Researcher: The surface this binder covers is a stretch of aromatic and aliphatic helix faces, bordered by strands and loops rich in lysine and arginine. It belongs to a YcxB-like protein domain-containing protein from Amedibacterium intestinale, and the binder is an 82-residue minibinder.

Target: MKEESLEFESKLDKNDCKLLFKEYSYLRYLEYLINFLIVYYGIKLGYYFINKMAINNMDILYFVSYIFIRLIFYKMFQLKKRFKVVGTKIYLNNKLRNYSKVIISKDFLFIIIGRRRGVVKIPNGKKNEIIDFFDLNKVVYEVVDKPFKIERKI

Starting binder: SLIDKIAGAALTAFIPALTAAIIQKKKDDEEDGGEHYETEEEAALSPEQKAYNEFLETPEENILEIAKKMLNAVEDVIIAAQ

Folding the sequences together gives this model.
Amino acid sequence: MKEESLEFESKLDKNDCKLLFKEYSYLRYLEYLINFLIVYYGIKLGYYFINKMAINNMDILYFVSYIFIRLIFYKMFQLKKRFKVVGTKIYLNNKLRNYSKVIISKDFLFIIIGRRRGVVKIPNGKKNEIIDFFDLNKVVYEVVDKPFKIERKI
Amino acid sequence: SLIDKIAGAALTAFIPALTAAIIQKKKDDEEDGGEHYETEEEAALSPEQKAYNEFLETPEENILEIAKKMLNAVEDVIIAAQ
Repeated sequence: MKEESLEFESKLDKNDCKLLFKEYSYLRYLEYLINFLIVYYGIKLGYYFINKMAINNMDILYFVSYIFIRLIFYKMFQLKKRFKVVGTKIYLNNKLRNYSKVIISKDFLFIIIGRRRGVVKIPNGKKNEIIDFFDLNKVVYEVVDKPFKIERKI
Repeated sequence: SLIDKIAGAALTAFIPALTAAIIQKKKDDEEDGGEHYETEEEAALSPEQKAYNEFLETPEENILEIAKKMLNAVEDVIIAAQ
């Protein structure tokens, strides 16, 4: 009974990424920033092009860079991951992780690995099964509705 | 302009944060004696391909730190403009 395993695959599409950004404030505000900068420099470059004005190379650099950064962030979350738990051991893509706890939100598991966070999509209808399994096998977890707020320096 | 300063600060923070995250991931993996299941396809890969694939498999483990560094750099610019 305690030796049972829980295993599934996680792959986030673009809508899943937007849900993730709502649950994780640092990612949400970063997405707002990146999207704003892309739109701002896109409009600025378009205005300069239409009015035949000289285009600043730094504006092109920012526009292209933030499109690229946005693609990297979404691509990184859209990679397929295999999630497996055996007793208290958690494996991501067949590699054992030395995690401290799991945070269970509405749609995601966050595997806390030191300073890093593994993100796993909860399959539809499996949240209670995962919680029951964690309870049975004494996996350290907590359930959170709004998992993360931005820390402010001031 | 303030927007240009924000864009520059966030971009300047992104590249070293991404690089540091890759380096720290390699160090953590080298010190970690944990189990690893390797498929036949993975066994045929070169060490460089394995490192690249491993980074792609766990970028979300580092993205939150990268996001924090970028937003802190932006906050510093905003505070300085006040």

Modeller: Every structure and outcome here is computed, with nothing measured in a lab. Each variant makes swaps in the incumbent, the best binder so far, and is compared with it.

Researcher: What does E61→R do? In helix 3, E61 lies against target R116 and R117, forming a salt bridge with R116.

Modeller: It ranks about the same and is not kept. Arginine loses the bridge and sits near the like charge of target R115, but hydrogen-bonds to its backbone and reaches I154, which may compensate.

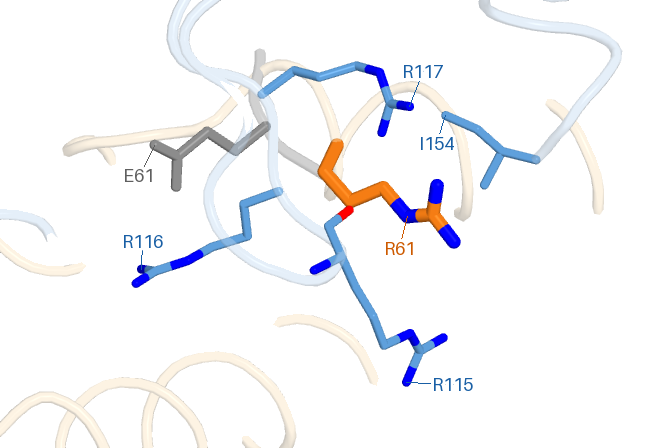
E61→R by target R115, R116, R117 and I154, with the old binder overlaid on the new pose; old side chains are gray, new ones orange and target residues blue. Each close-up shows one of several predicted models, with close polar atoms joined by dashes; the text follows the consensus of the predictions, so the two can differ.

Researcher: And D32→N/L64→F? D32 grazes target L96 and N98, while L64 rests on Y24, L27 and R117.

Modeller: This ranks better and becomes the incumbent. N32 hydrogen-bonds to target N98, and F64 keeps leucine's partners while adding F110, V119 and I154. The ring plausibly fills a hydrophobic hollow more fully, though either swap could be responsible.

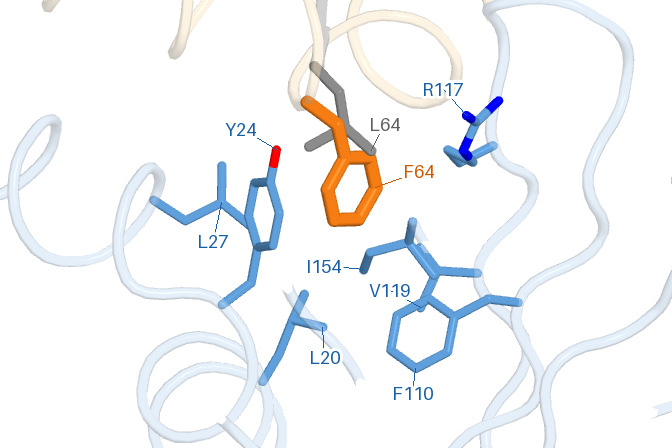
L64→F among target Y24, L27, F110, R117, V119 and I154.

Researcher: What about E60→Y? The glutamate touches target M76 and pairs with K81.

Modeller: The ranking holds level, so E60 stays. Tyrosine contacts target M76, F77, K81 and V119 and hydrogen-bonds to the V119 backbone, apparently an even trade for the salt bridge.

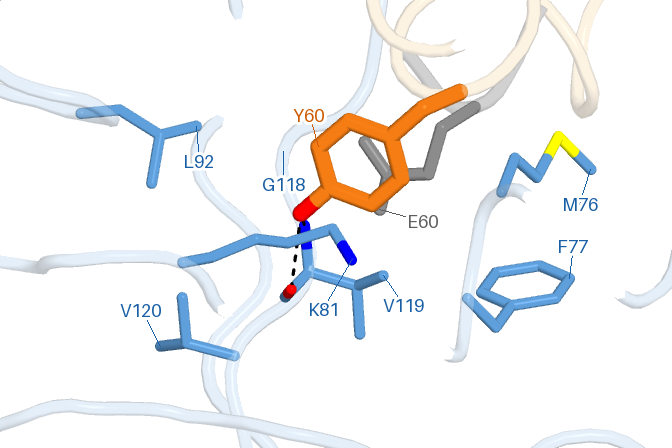
E60→Y beside target M76, F77, K81 and V119.

Researcher: L56 leans on target K75 and L79. How does L56→I fare?

Modeller: About equally, and it is set aside. Isoleucine retains only target L79, suggesting that the K75 contact matters little.

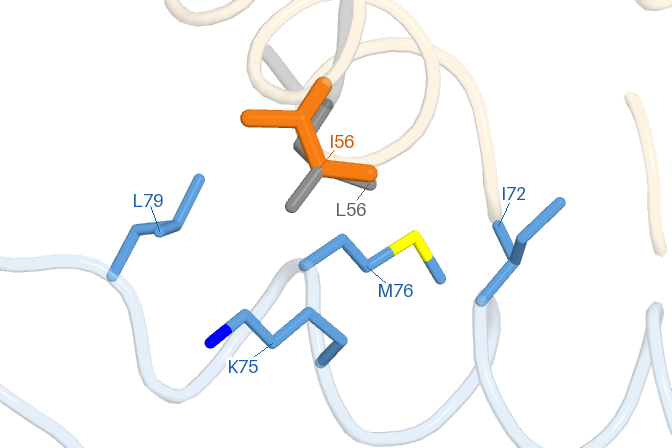
L56→I near target K75 and L79.

Researcher: Take D28→E/E35→Q/Y52→W/E61→D. D28 pairs with target R116, loop residue E35 bridges to K89 and bonds to the L96 backbone, Y52 skims K75, and E61 pairs with R97 and R116.

Modeller: Predicted binding is essentially unchanged, and the incumbent stands. E28 keeps its bridge, D61 keeps the one to target R97, and Q35 loses steady contact. W52 finds target F68 and L71, perhaps offsetting the losses.

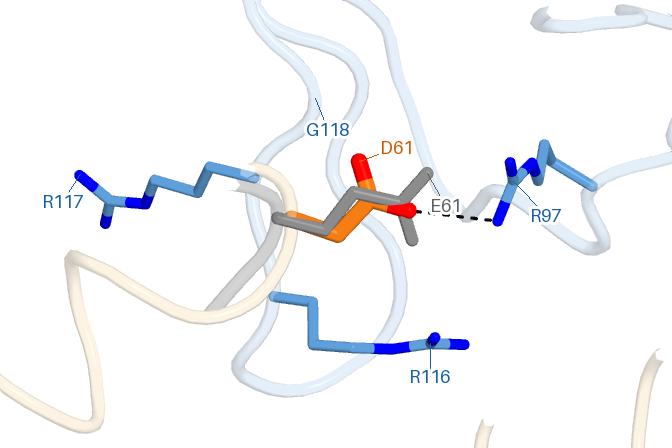
E61→D by target R97, R116 and R117.

Researcher: And I3→F/E65→W? I3, in helix 1, sits against target F36 and Y40; E65 forms a salt bridge with R115.

Modeller: It ranks much the same and is left behind. F3 meets the same target rings, and W65 lies along R115 without a charge pair, so that bridge looks dispensable.

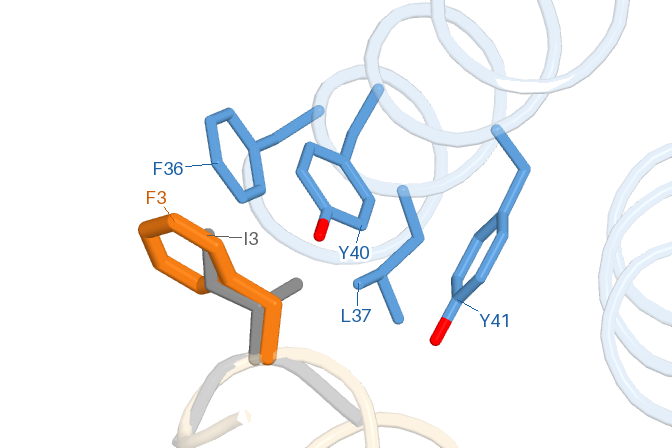
I3→F beside target F36 and Y40.

Researcher: Consider D4→S/A7→Y/L11→M/A67→E. D4 hydrogen-bonds to target Y41, A7 nestles among L37, Y41 and Y62, L11 covers Y62 and S65, and A67 meets Y26 and L30.

Modeller: It ranks far worse. S4 and M11 make only faint contact, Y7 touches target Y62 and Y66 but not L37 or Y41, and E67 bonds to the backbone of Y26 and L27. A ring replacing alanine may push helix 1 off its seat, though no swap is isolated.

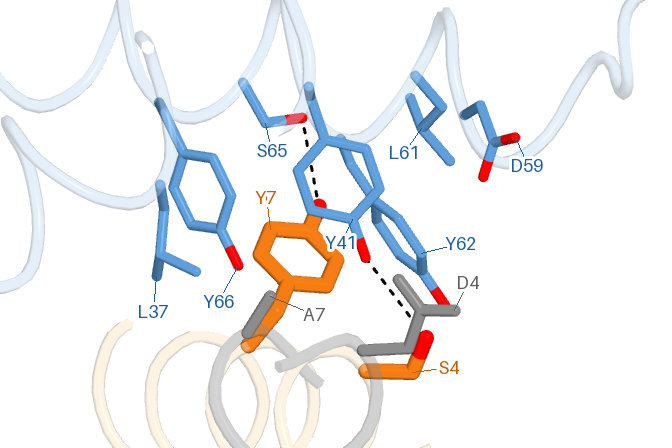
A7→Y and D4→S near target L37, Y41, Y62 and Y66.

Researcher: What of E42→N/M70→Q? E42, in helix 2, hydrogen-bonds to target N94, and M70 rests on L30.

Modeller: The pair is predicted to impair binding. N42 has no lasting contact, and binder Y37 also loses its bond to target N94. Q70 still touches target L30, but an amide probably suits that greasy neighbour less. Either change could carry the cost.

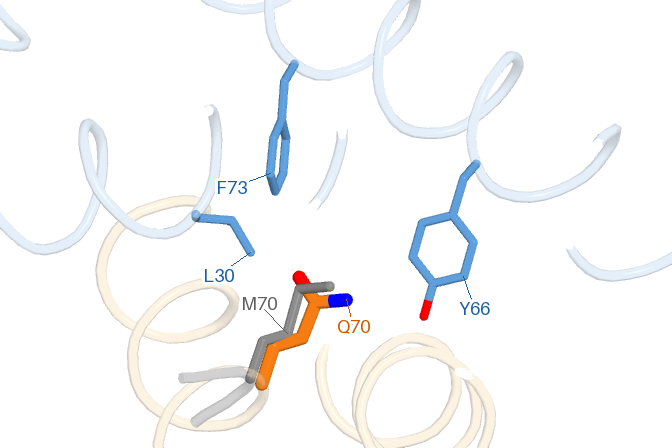
M70→Q by target L30, Y66 and F73.

Researcher: Suppose we have I6→V/D29→K/E35→Y/M70→R. I6 brushes target L33 and Y66, D29 pairs with K95, E35 holds K89 and L96, and M70 covers L30.

Modeller: That ranks far worse, with no reliable placement of the binder, so new contacts can't be read. Removing acids and adding bases against an already positive target is a plausible cause.

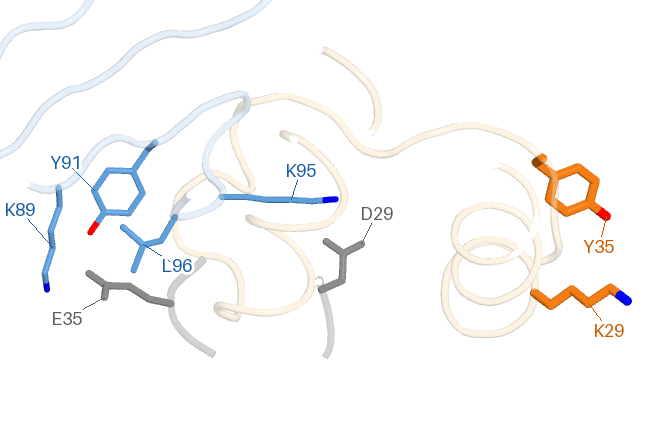
E35→Y and D29→K, overlaid on the earlier pose, by target K89, Y91, K95 and L96.

Researcher: How about I3→M/D29→Q/H36→S/A67→F? I3 touches target F36 and Y40, D29 bridges to K95, H36 lies along N94 and K95, and A67 faces Y26 and L30.

Modeller: This variant ranks worse. M3 adds target L37 and Y41, and F67 reaches L27 and F73, but Q29 loses the bridge and S36 the bond to the N94 backbone. Those losses, or crowding at binder position 67, may outweigh the added contact.

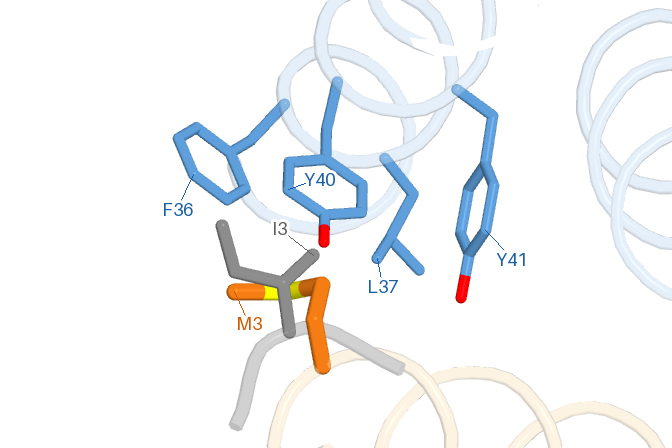
I3→M among target F36, L37, Y40 and Y41.

Researcher: And A7→V/I63→M/K68→R/V74→E? A7 sits by target L37, Y41 and Y62, I63 by L27, F73, M76 and F77, K68 by Y26, and V74 by L33.

Modeller: It is predicted to impair binding severely, and the arrangement of the complex becomes uncertain. Branching in alanine's snug site and a charge beside target L33 are both suspects.

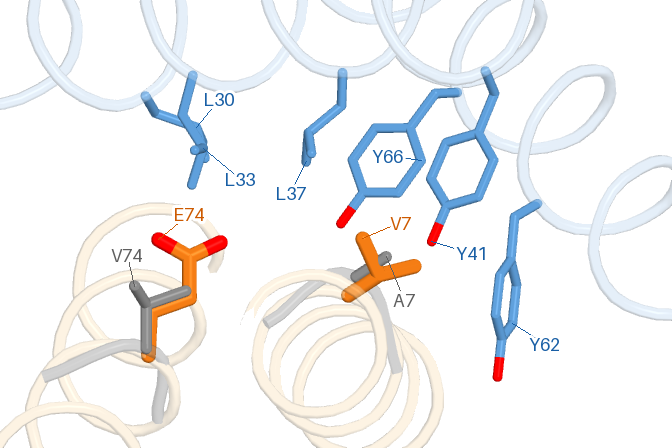
A7→V and V74→E near target L33, L37, Y41 and Y62.

Researcher: What happens with I3→V/D4→L/A7→V/F55→Y? I3, D4 and A7 meet the target patch around Y40, Y41 and Y62, while F55 touches I72.

Modeller: It ranks far worse, without a trustworthy pose. Every variant enlarging A7 fares badly, which suggests tight space, but leucine also cannot make D4's side-chain hydrogen bond.

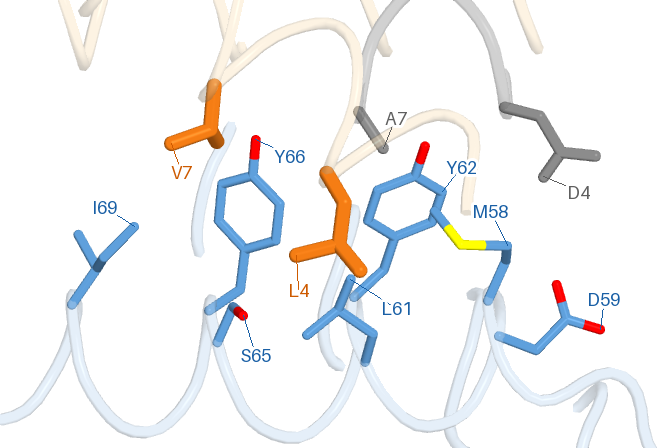
A7→V and D4→L, overlaid on the earlier pose, near target D59, Y62 and Y66.

Researcher: Then D4→F/K68→L? D4 bonds to target Y41, close to the like charge of D59, and K68 lies against Y26.

Modeller: The prediction is for greatly impaired binding, with no dependable docking. Both swaps make a charged position hydrophobic. D4's bond may be worth more than the nearby repulsion costs, although K68 could matter too.

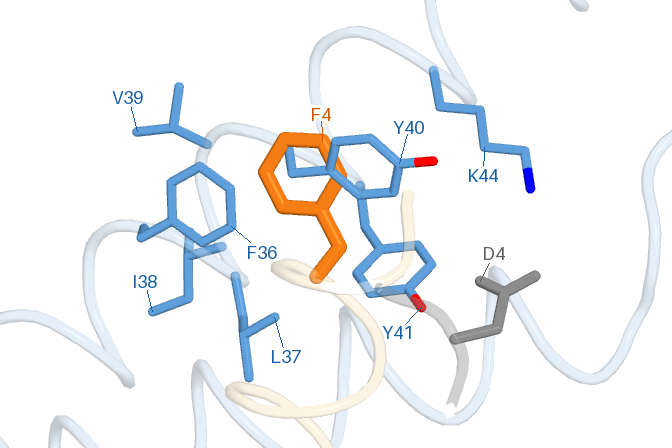
D4→F, overlaid on the earlier pose, near target Y40, Y41 and K44.

Researcher: P59 touches target I72 from within helix 3. What does P59→V do?

Modeller: It ranks better and takes over as incumbent. Valine contacts both target I72 and M76, and binder L56 now reaches M76 too. The gain probably reflects fuller hydrophobic contact, and perhaps a steadier helix, since proline lacks a backbone NH for hydrogen bonding.

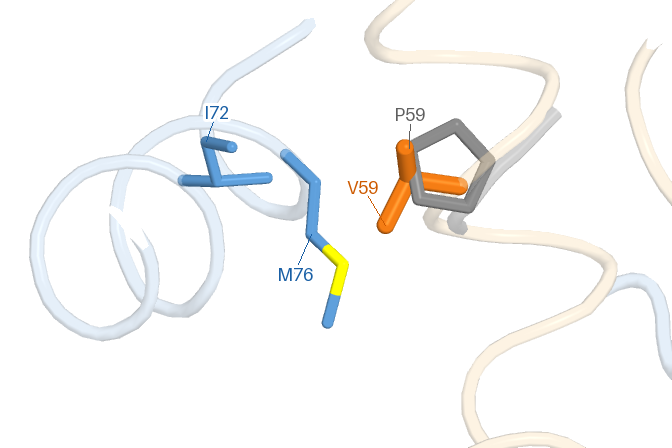
P59→V against target I72 and M76.

Researcher: And H36→N/T39→R/E41→D/E61→D? H36 bonds to the backbone of target N94, T39 touches R82, E41 pairs with K80, and E61 with R97 and R116.

Modeller: The ranking hardly moves, so none is adopted. N36 and R39 bond to the target backbone at L96 and N93, while the shorter acids give up K80 and R116. This polar rim seems to accept alternative pairings.

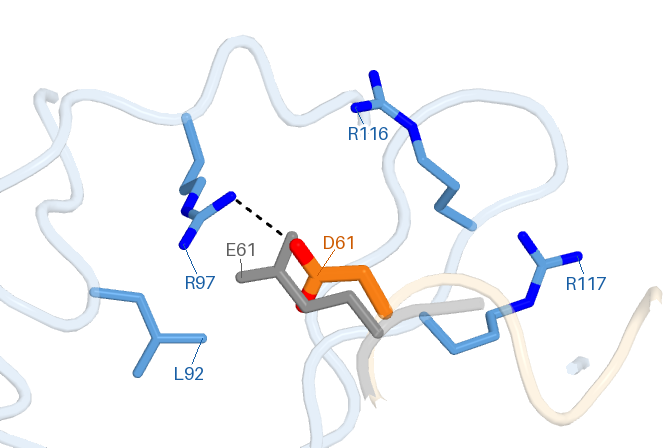
E61→D near target L92, R97, R116 and R117.

Researcher: What about K25→D/E54→N/E57→N/E60→Y? K25 sits near the like charges of target K95 and R97, E54 has no stable partner, E57 engages N93, K95 and R97, and E60 pairs with K81.

Modeller: Together they are predicted to improve binding, making a new incumbent. D25 bridges to target K95 and R97, taking over from binder position 57, where asparagine only touches N93. N54 hydrogen-bonds to target K95, and Y60 reaches V119. Since E60→Y alone is neutral on an earlier incumbent, turning repulsion into attraction at position 25 is a likely contributor, though not an isolated one.

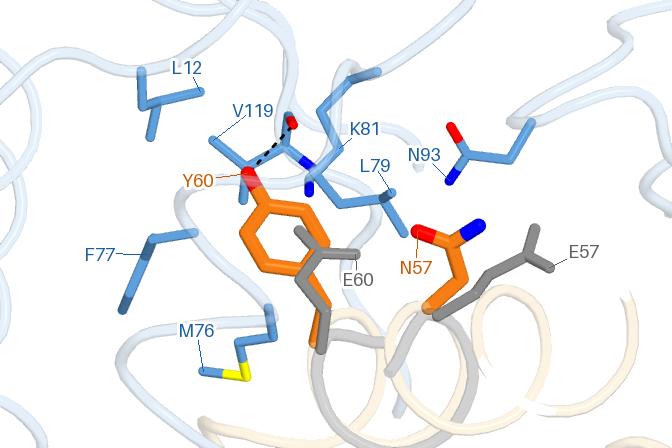
E60→Y and E57→N by target M76, F77, K81, N93 and V119.

Researcher: Consider A10→G/V59→P/F64→R/V74→R. A10 and V74 lightly touch target L33, V59 covers I72, F73 and M76, and F64 sits among Y24, L27, R117 and V119.

Modeller: This ranks far worse, and the binder has no credible position. Glycine and proline tend to destabilize helices, and arginine at 64 would bring charge into a largely hydrophobic site beside target R117. Their shares can't be separated.

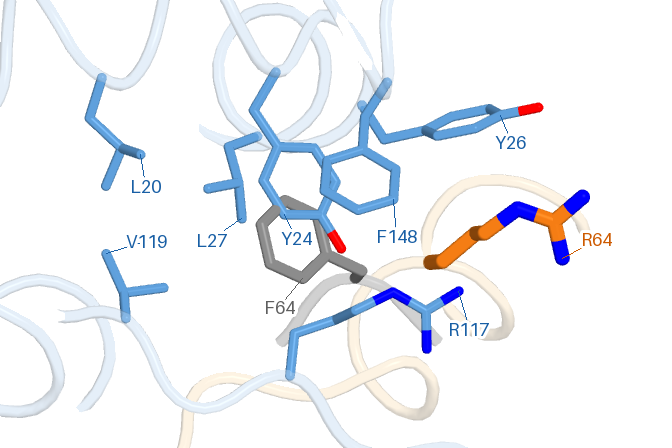
F64→R among target Y24, L27, R117 and V119.

Researcher: And N32→V/E65→D? N32 hydrogen-bonds to target N98 and the L96 backbone, and E65 pairs with R115.

Modeller: It ranks on a par, leaving the incumbent in place. V32 only rests on target L96, and D65 scarcely reaches R115. Neither polar link seems essential, which hints that F64 matters more than N32 in their shared gain.

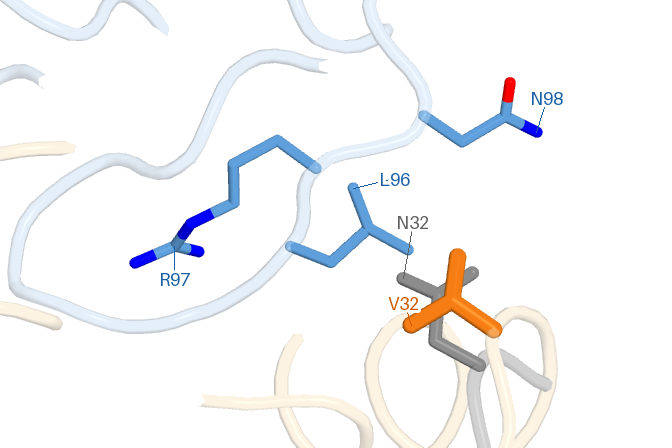
N32→V beside target L96, R97 and N98.

Researcher: What does E42→Q do to a residue that touches and hydrogen-bonds to target N94?

Modeller: The ranking is effectively unchanged, and E42 stays. Glutamine keeps the bond and also touches target R82, so reach may matter more than charge here.

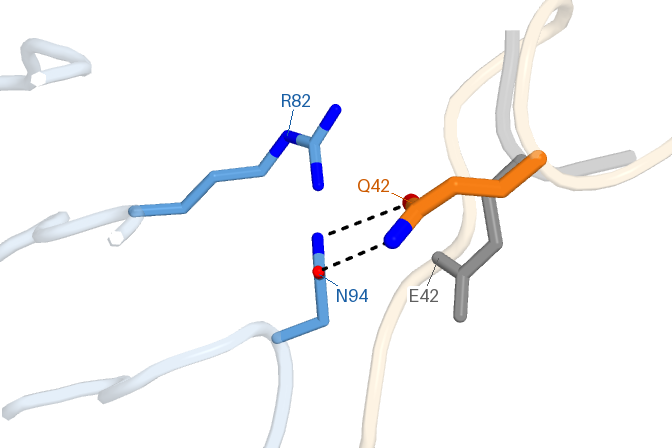
E42→Q by target R82 and N94.

Researcher: Which design comes out best overall?

Modeller: The one carrying K25→D/D32→N/E54→N/E57→N/P59→V/E60→Y/L64→F. It ranks far better than the start, with a confidently predicted interface.

Final binder: SLIDKIAGAALTAFIPALTAAIIQDKKDDEENGGEHYETEEEAALSPEQKAYNNFLNTVYENIFEIAKKMLNAVEDVIIAAQ

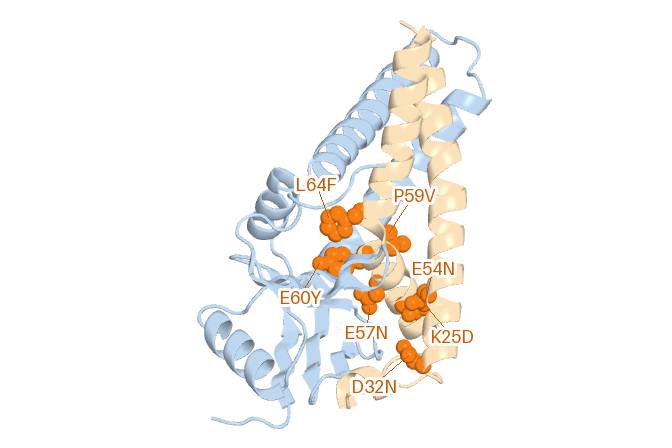
The final complex, with the target pale blue, the binder pale orange and side chains that differ from the start as orange spheres.

Researcher: So what does this target want from a binder?

Modeller: The predictions favor hydrophobic coverage of its helices: binder V59 and I63 around target F73 and M76, an aromatic F64 by Y24, L27 and V119, and nonpolar A67, M70 and L71 around L30. On helix 1, they favor a sizeable hydrophobe at 3, D4 bonding to target Y41, a small A7, and L11 against Y62.

Along the basic rim, they favor acids such as binder D25 facing target K95 and R97, with hydrogen bonds around N94, while binder positions 32, 60, 61 and 65 tolerate varied side chains. The changes to avoid, mostly inferred from combined swaps, are enlarging A7, replacing D4, putting charge on the hydrophobic face of helix 3, having proline at 59, and pointing lysine at the target's positive loops.